The target is a DUF2325 domain-containing protein from Nitrospinota.

Target sequence: MSVAIIGGLDRLKRSYERECRNRGFDARVFSQRIPNMARRMDGVNRILIFTGTVAHPMVTEAVRVAKENNIPVDRCHSSSISALKRCLSGLI

Starting nanobody, numbered sequentially along the chain: DVQLVESGGGSVQAGGSLRLSCAASGRTYSIEFMAWFRQAPGKEREFVVAINWESGSASYADSVKGRFTISVDNAKDTVYLQMNSLKPEDTAVYYCAAYVVDRSTNRLYEYWGLGTQVTVSS

Predicted complex (target, then binder):
């Protein structure tokens, strides 16, 4: 299962990836705004948004891409590793 | 669900001002933030501004910073977009959007208004 993580702290990117791998998820982390987000969502099954540490345009772009590709979008309240662990458990 | 109704569009000469409103109804307490987008003929829809429903914290596209101001009136479940120093390049249909979290599932949803036309003539 491939999960796209939107937002969060750039310094935790590798930690987010490792935590996802530990649970059998293939993670793609978008901690900063990038153009053409849609082209980087190929094969993504779920989107998880750290709403407390994300720019508004990143959320609006992720939701647009999700709608176009029928990908469910979930909110994770904070961007700590502890919060990610809880949010990933809800995806099972 | 959330329903959105835009109003306040119209025609104005360059340098003029308009105030757009977006009235929200339904499950408005579940809104995370509201946004305005615009779409000019022959162009892709673009982000203009967003505001957090509860805190009032806002983000602006660079092209409108200093000219546009967004605010929220939670008593009326309405966001306002004050548009000053309007330019012909601001001509577009302006759309209101709401970003809503279902607290029971943590699923994030997007709802749209039908849009309001803004025309700025030179």
């Amino acid at each position: 299962m491939s999960v796209a993580i939107i937002g969060g702290l750039d310094r935790l990117k590798r930690s987010y990836e490792r935590e996802c791998r530990n649970r059998g998820f293939d993670a793609r982390v978008f901690s900063q705004r990038i153009p053409n987000m849609a082209r980087r969502m190929d094969g993504v099954n779920r989107i998880l948004i750290f709403t407390g540490t994300v720019a508004h345009p990143m959320v609006t772009e992720a939701v647009r891409v999700a709608k176009e590709n029928n990908i469910p979008v979930d909110r994770c309240h904070s961007s700590s590793i502890s919060a990610l662990k809880r949010c990933l458990s809800g995806l099972i | 669900d959330v329903q959105l109704v835009e109003s306040g569009g119209g025609s104005v000469q360059a340098g003029g001002s308009l105030r757009l409103s977006c009235a929200a109804s339904g499950r408005t307490y579940s809104i995370e933030f509201m946004a305005w987008f615009r779409q000019a003929p022959g162009k892709e829809r673009e982000f203009v501004v967003a505001i957090n429903w509860e805190s009032g914290s806002a983000s602006y596209a660079d092209s409108v910073k200093g000219r546009f101001t967004i605010s929220v009136d939670n008593a009326k479940d309405t966001v306002y977009l004050q548009m000053n120093s309007l330019k012909p390049e601001d001509t577009a249909v302006y759309y209101c959007a709401a970003y809503v979290v279902d607290r029971s599932t943590n699923r994030l949803y997007e709802y749209w208004g039908l849009g309001t036309q803004v025309t700025v003539s030179s």

All structures and outcomes here are computed predictions, untested in the laboratory.

What happens when the nanobody's Asn52, in CDR2, is mutated to Gly?

Result: Predicted binding improves, and Gly52 is carried forward. Asn52 hydrogen-bonded to target His56, which glycine only brushes, while binder Glu32 gains packing against target Thr51. Removing the side chain may let the loops settle better, but the contacts leave the reason unclear.

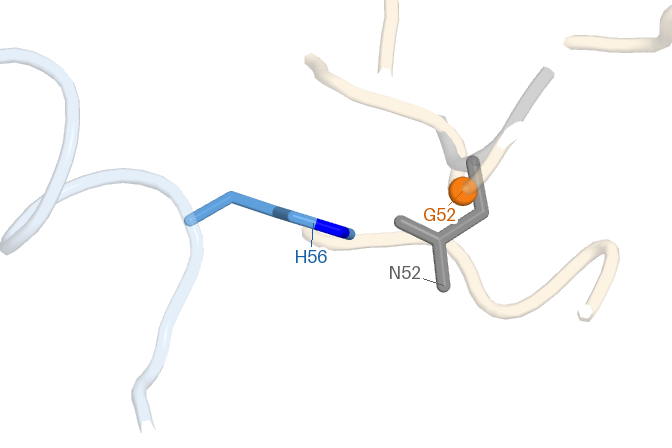
Asn52 to Gly beside target His56, with the old side chain gray, the new one orange and target residues blue. Dashes in these pictures mark polar contacts in a single prediction; a bond that most other predictions lack is treated as absent in the text.

How does the design fare with Glu32 to Ile (CDR1), Ala50 to Gly and Ile51 to Pro (CDR2), and Glu110 to Tyr (CDR3)?

Result: Predicted binding falls sharply, and no reliable complex emerges. Isoleucine cannot reproduce Glu32's salt bridge to target Arg75, glycine lacks the methyl that met His56, and proline may distort the backbone. No single mutation can be blamed.

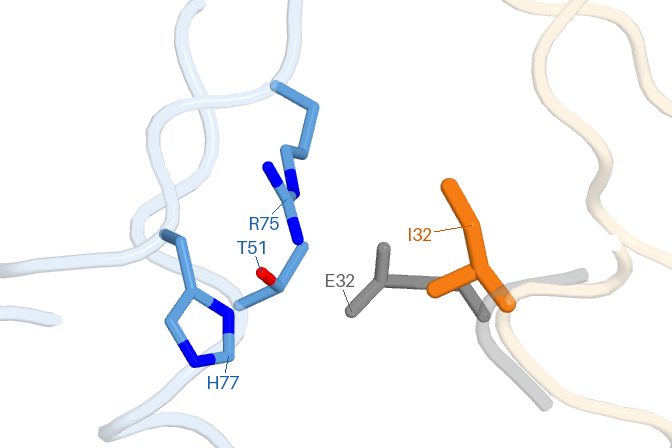
Glu32 to Ile, overlaid on the earlier pose, with target Thr51, Arg75 and His77.

What follows from Phe33 to Ile (CDR1), Ser57 to Val (CDR2), and Tyr99 to Arg and Arg107 to Lys (CDR3)?

Result: The modelled interaction gets far weaker, leaving the binder's position uncertain. Phe33 and Tyr99 covered the target helix at His56, Val59, Thr60 and Val63. Losing both rings plausibly strips that surface of its partners.

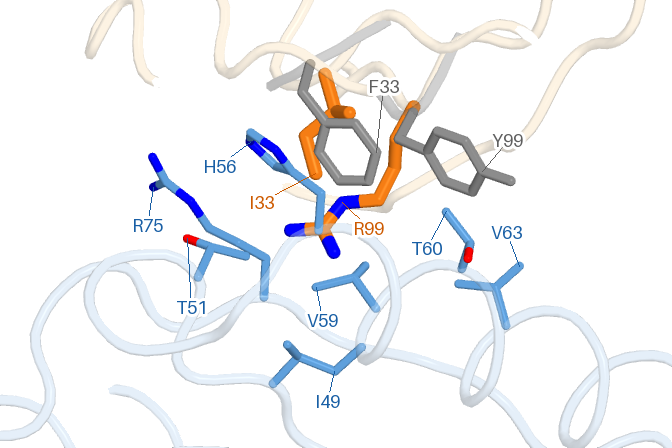
Tyr99 to Arg and Phe33 to Ile, overlaid on the earlier pose, with target His56, Val59, Thr60 and Val63.

What about Gly52 to Arg, Ser57 to Leu and Ser59 to Gly in CDR2, plus Glu110 to Lys?

Result: Predicted binding is greatly reduced, with no dependable placement. Glycine lacks the hydroxyl that let Ser59 hydrogen-bond to target His56, and lysine reverses the charge beside target Val63. Either could contribute, as could the added bulk in CDR2.

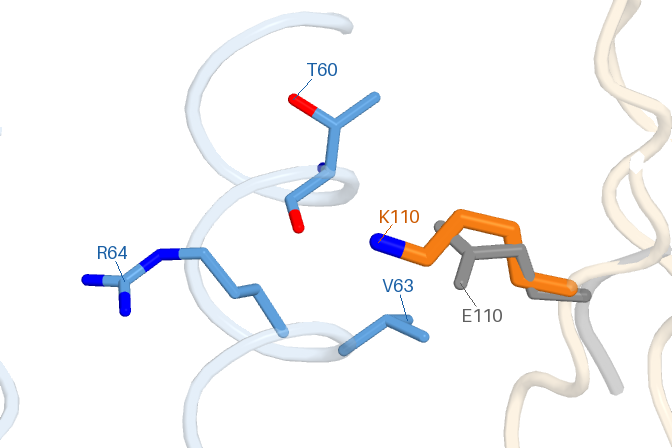
Glu110 to Lys, overlaid on the earlier pose, with target Thr60, Val63 and Arg64.

How does Gly52 to Asn with Glu110 to Lys perform?

Result: The modelled interaction becomes much weaker, and the model cannot settle on a complex. The starting design had a defined interface with Asn52 and differs only at 110, which implicates the lysine. Repulsion from the target's nearby Arg64 and Lys67 is a likely reason.

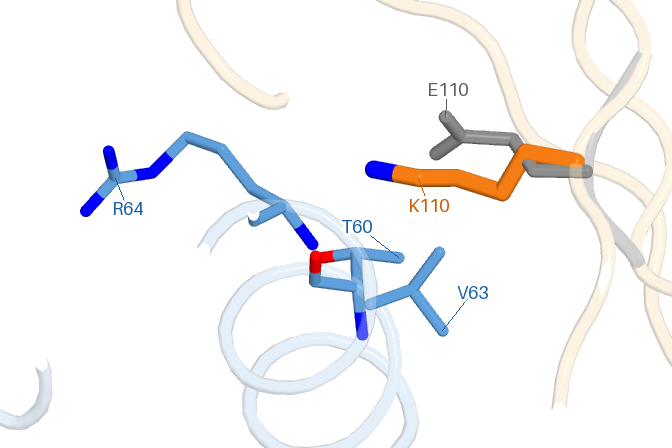
Glu110 to Lys, superimposed on the earlier pose, near target Thr60, Val63 and Arg64.

What does Ser57 to Thr do on its own?

Result: Predicted binding is essentially unchanged, and Ser57 stays. Both side chains only graze target His56, so the extra methyl apparently has little to engage.

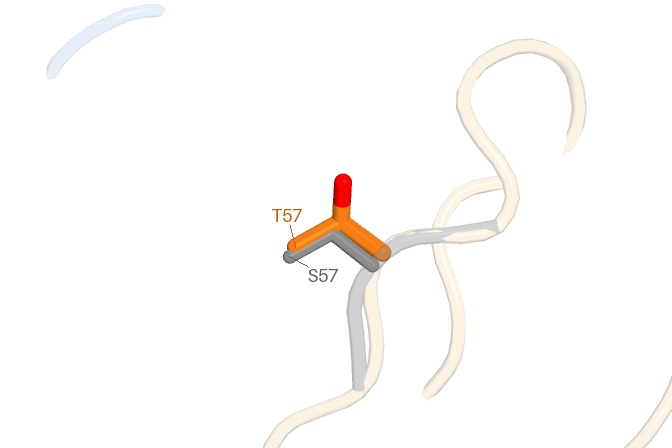
Ser57 to Thr, with no target residue close enough to draw.

And Phe33 to Ile on its own?

Result: The modelled interaction gets weaker. Isoleucine still meets target His56 and Val59 but misses Thr60, suggesting that the ring's reach matters. Binder Ser59 gains contact with Pro57 but loses its hydrogen bond to His56, and binder Glu32 stops packing against Thr51.

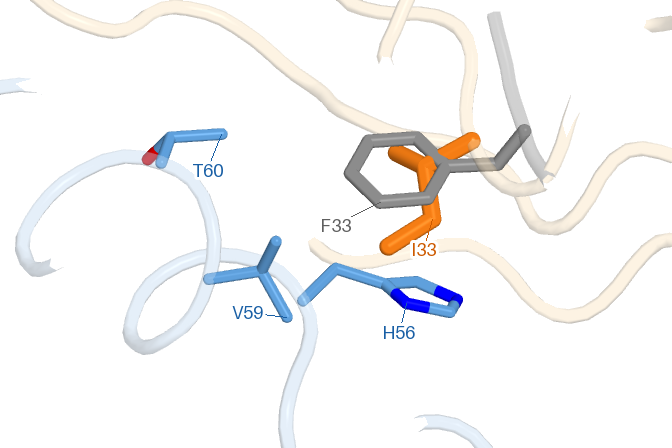
Phe33 to Ile with target His56, Val59 and Thr60.

What comes of Ser57 to Lys with Leu108 to Thr in CDR3?

Result: Predicted binding drops steeply, and no trustworthy arrangement is found. Leu108 lay against target Val73 and Arg75, with a backbone hydrogen bond to Val73. Smaller, polar threonine probably fills this site poorly, though Lys57 may share the blame.

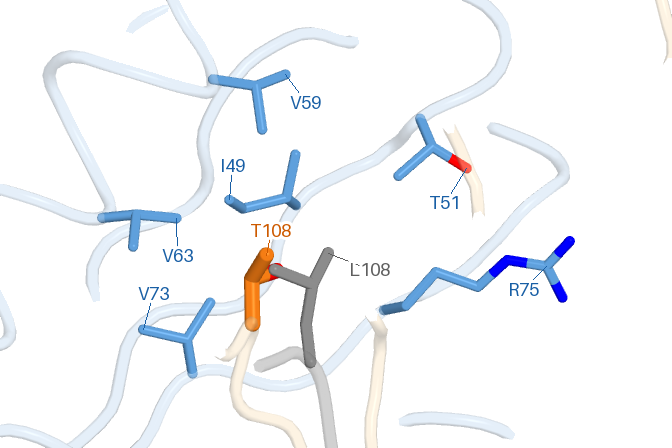
Leu108 to Thr, overlaid on the earlier pose, with target Ile49, Val73 and Arg75.

How do Ala50 to Val, Gly52 to Leu, Asn106 to Ile (CDR3) and Glu110 to Trp work together?

Result: The modelled interaction is far weaker, with no convincing fit. Bulk is added near target His56 and Val63, and a branched residue replaces Asn106, whose backbone bonded to Arg75. Crowding is plausible but unproven.

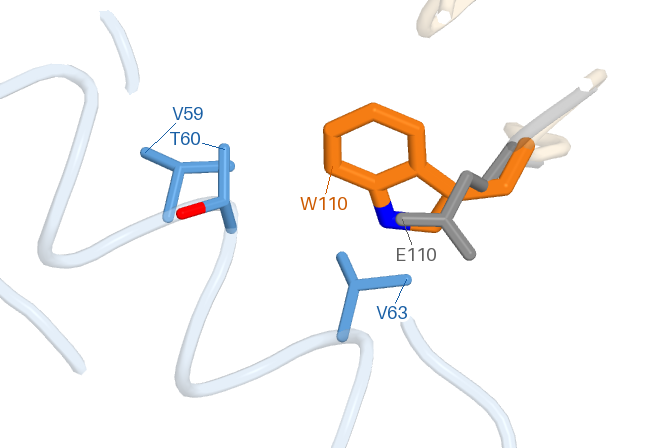
Glu110 to Trp, overlaid on the earlier pose, with target Val59, Thr60 and Val63.

What is the effect of Arg103 to Glu and Glu110 to Asp, both in CDR3?

Result: The modelled interaction gets stronger, making this the best design so far. Arg103 sat near the like-charged target Arg75, whereas Glu103 forms a salt bridge with it. Asp110 keeps the contact with Val63 and adds a salt bridge to Lys67. Both suit the target's positive charges, though their separate contributions are unknown.

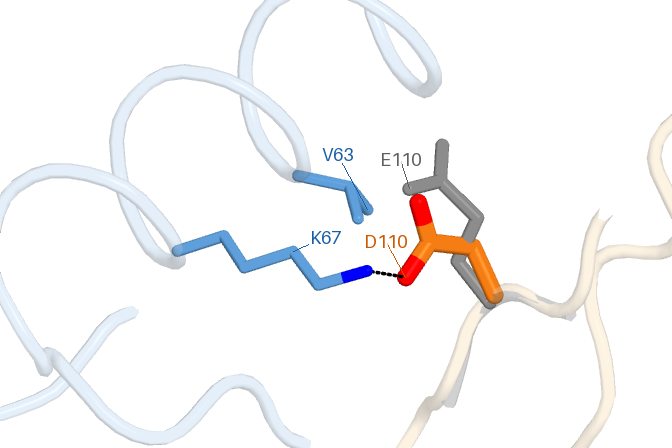
Glu110 to Asp with target Val63 and Lys67.

What happens with Glu32 to Leu, Ile51 to Met, Ser104 to Arg (CDR3) and Leu108 to Ile?

Result: Predicted binding is improved, and all four mutations are kept. Ile108 retains the backbone bond to target Val73 and extends its packing from Val73 and Arg75 to Ile49 and Asp74. Binder Asn106 gains packing and another hydrogen bond with Arg75, and binder Arg107 rests against Asp74.

A closer fit along this target strand may outweigh losing Glu32's salt bridge to Arg75 and hydrogen bond to Thr51. Leu32 and Met51 make only glancing contact and Arg104 nothing steady, but no mutation is tested separately.

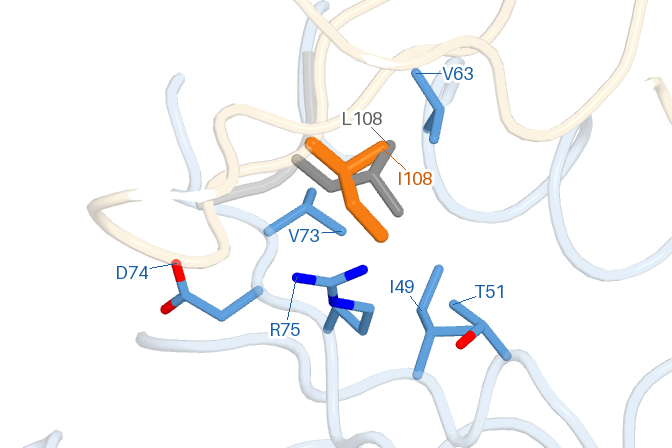
Leu108 to Ile with target Ile49, Val73, Asp74 and Arg75.

How does the design respond to Met51 to Leu and Arg107 to Tyr?

Result: Predicted binding is reduced. Position 51 remains marginal. Tyr107 still touches target Asp74 but gives up arginine's salt bridge to it and contact with Pro72, the likelier cost. Binder Ser59 and Ile108 also lose packing against His56 and Asp74, respectively.

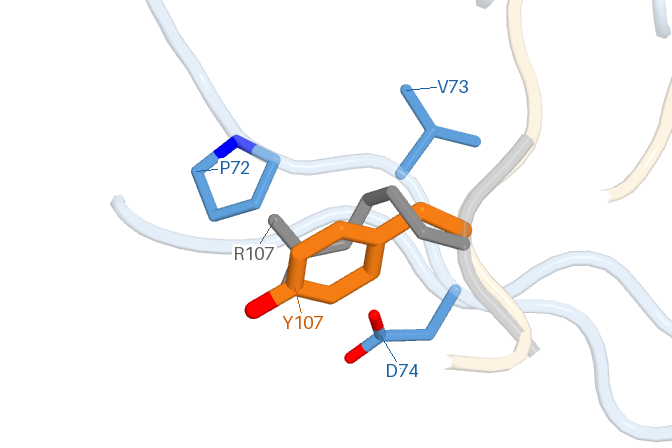
Arg107 to Tyr with target Pro72, Val73 and Asp74.

What does Asn106 to Tyr do alone?

Result: It weakens the modelled interaction. The backbone bond to target Arg75 survives, but asparagine's additional hydrogen bond and packing disappear. A compact amide seems to fit better than a ring, even though binder Leu32 now packs against Thr51.

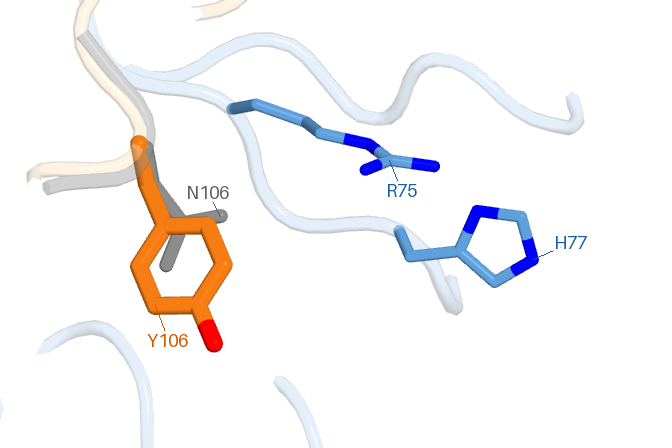
Asn106 to Tyr with target Arg75 and His77.

What about Leu32 to Ile, Phe33 to Asp, Ala50 to Lys and Gly52 to Arg?

Result: Predicted binding is much reduced, and the binder cannot be placed reliably. A small acid replaces the ring covering target His56, Val59 and Thr60, and long positive side chains arrive beside His56. Lost packing and crowding may both contribute.

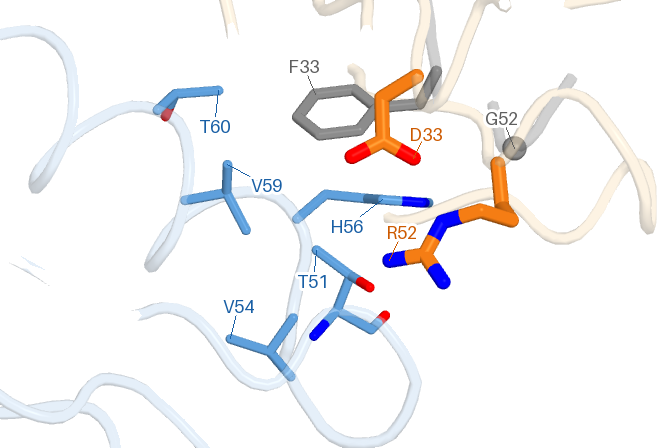
Phe33 to Asp and Gly52 to Arg, overlaid on the earlier pose, with target His56, Val59 and Thr60.

What follows from Ala50 to Gly with Thr105 to Arg in CDR3?

Result: The modelled interaction gets much weaker. Ala50 packed against target His56, which glycine hardly reaches, and Arg105 loses threonine's faint contact with Asp74. Binder Ser59 loses its hold on His56 and binder Asn106 its extra hydrogen bond to Arg75, despite new packing by binder Leu32 and Phe47. Alanine's methyl may help seat His56, although Arg105 could also be responsible.

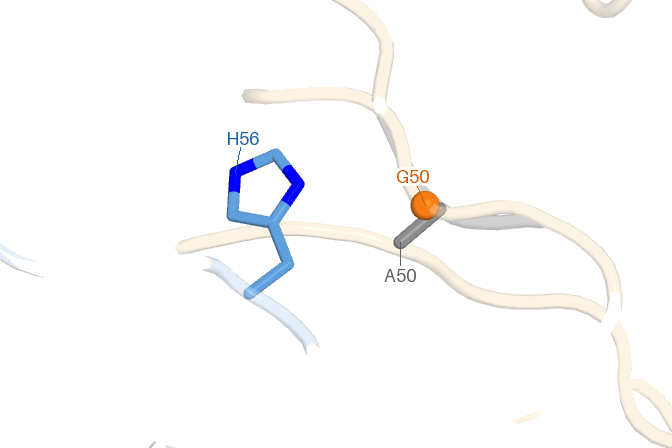
Ala50 to Gly beside target His56.

How do Leu32 to Glu, Ser55 to Thr (CDR2), Asn106 to Gly and Ile108 to Leu compare?

Result: Predicted binding declines. Glu32 regains its salt bridge to target Arg75, and position 55 stays without steady contact. Gly106 keeps only its backbone bond, and Leu108 packs against Val73 alone. The restored charge pair apparently cannot offset the looser fit along the strand.

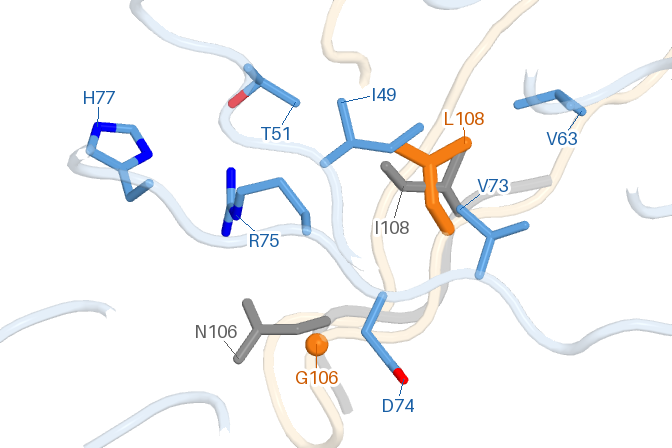
Ile108 to Leu and Asn106 to Gly with target Ile49, Val73, Asp74 and Arg75.

What is the effect of Ser57 to Leu with Asn106 to Val?

Result: The modelled interaction is far weaker. Leu57, like serine, only skims target His56. Val106 keeps the backbone bond to Arg75 but trades asparagine's other contacts there for packing against Asp74, which binder Arg107 loses. This fits a preference for asparagine, though the contacts do not fully explain so large a drop.

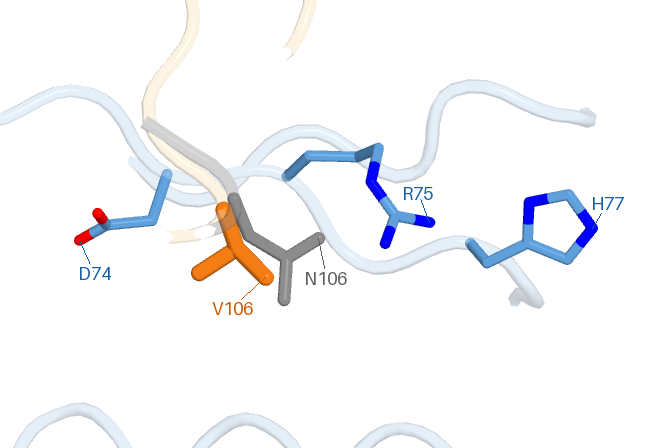
Asn106 to Val with target Asp74, Arg75 and His77.

The best design overall carries Glu32 to Leu, Ile51 to Met, Asn52 to Gly, Arg103 to Glu, Ser104 to Arg, Leu108 to Ile and Glu110 to Asp. Its predicted binding is far stronger than the starting design's, with a confidently modelled interface.

Final sequence: DVQLVESGGGSVQAGGSLRLSCAASGRTYSILFMAWFRQAPGKEREFVVAMGWESGSASYADSVKGRFTISVDNAKDTVYLQMNSLKPEDTAVYYCAAYVVDERTNRIYDYWGLGTQVTVSS

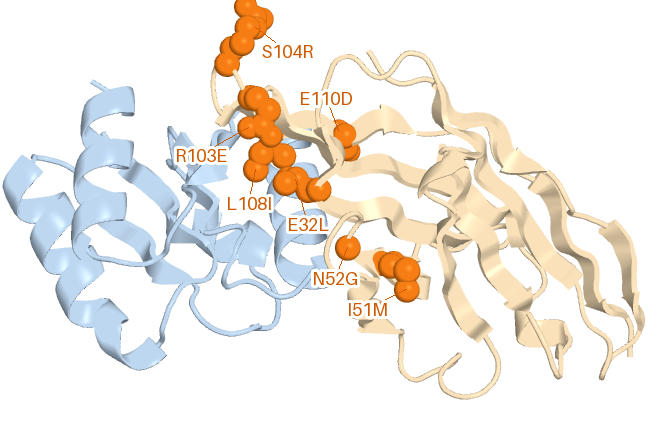
The final complex, with the target pale blue, the binder pale orange and side chains that differ from the start as orange spheres.

Against the target helix from His56 to Lys67, the predictions favor aromatic binder residues: Phe33 and Tyr99, supported by framework Phe37 and Phe47. Around target His56 they favor small ones, namely Ala50, Gly52 and hydrogen-bonding Ser59.

Along the target's Val73 to Arg75 strand, they favor backbone pairing through CDR3, with a compact amide at binder position 106 and a branched hydrophobic side chain at 108, where the best design has isoleucine. Charges should be complementary: binder Glu103 with target Arg75, Arg107 with Asp74, and Asp110 with Lys67. The predictions argue against lysine at 110, removing the ring at 33 or replacing Asn106 and, less certainly because mutations were combined, against bulk at 50 and 52 or a polar residue at 108.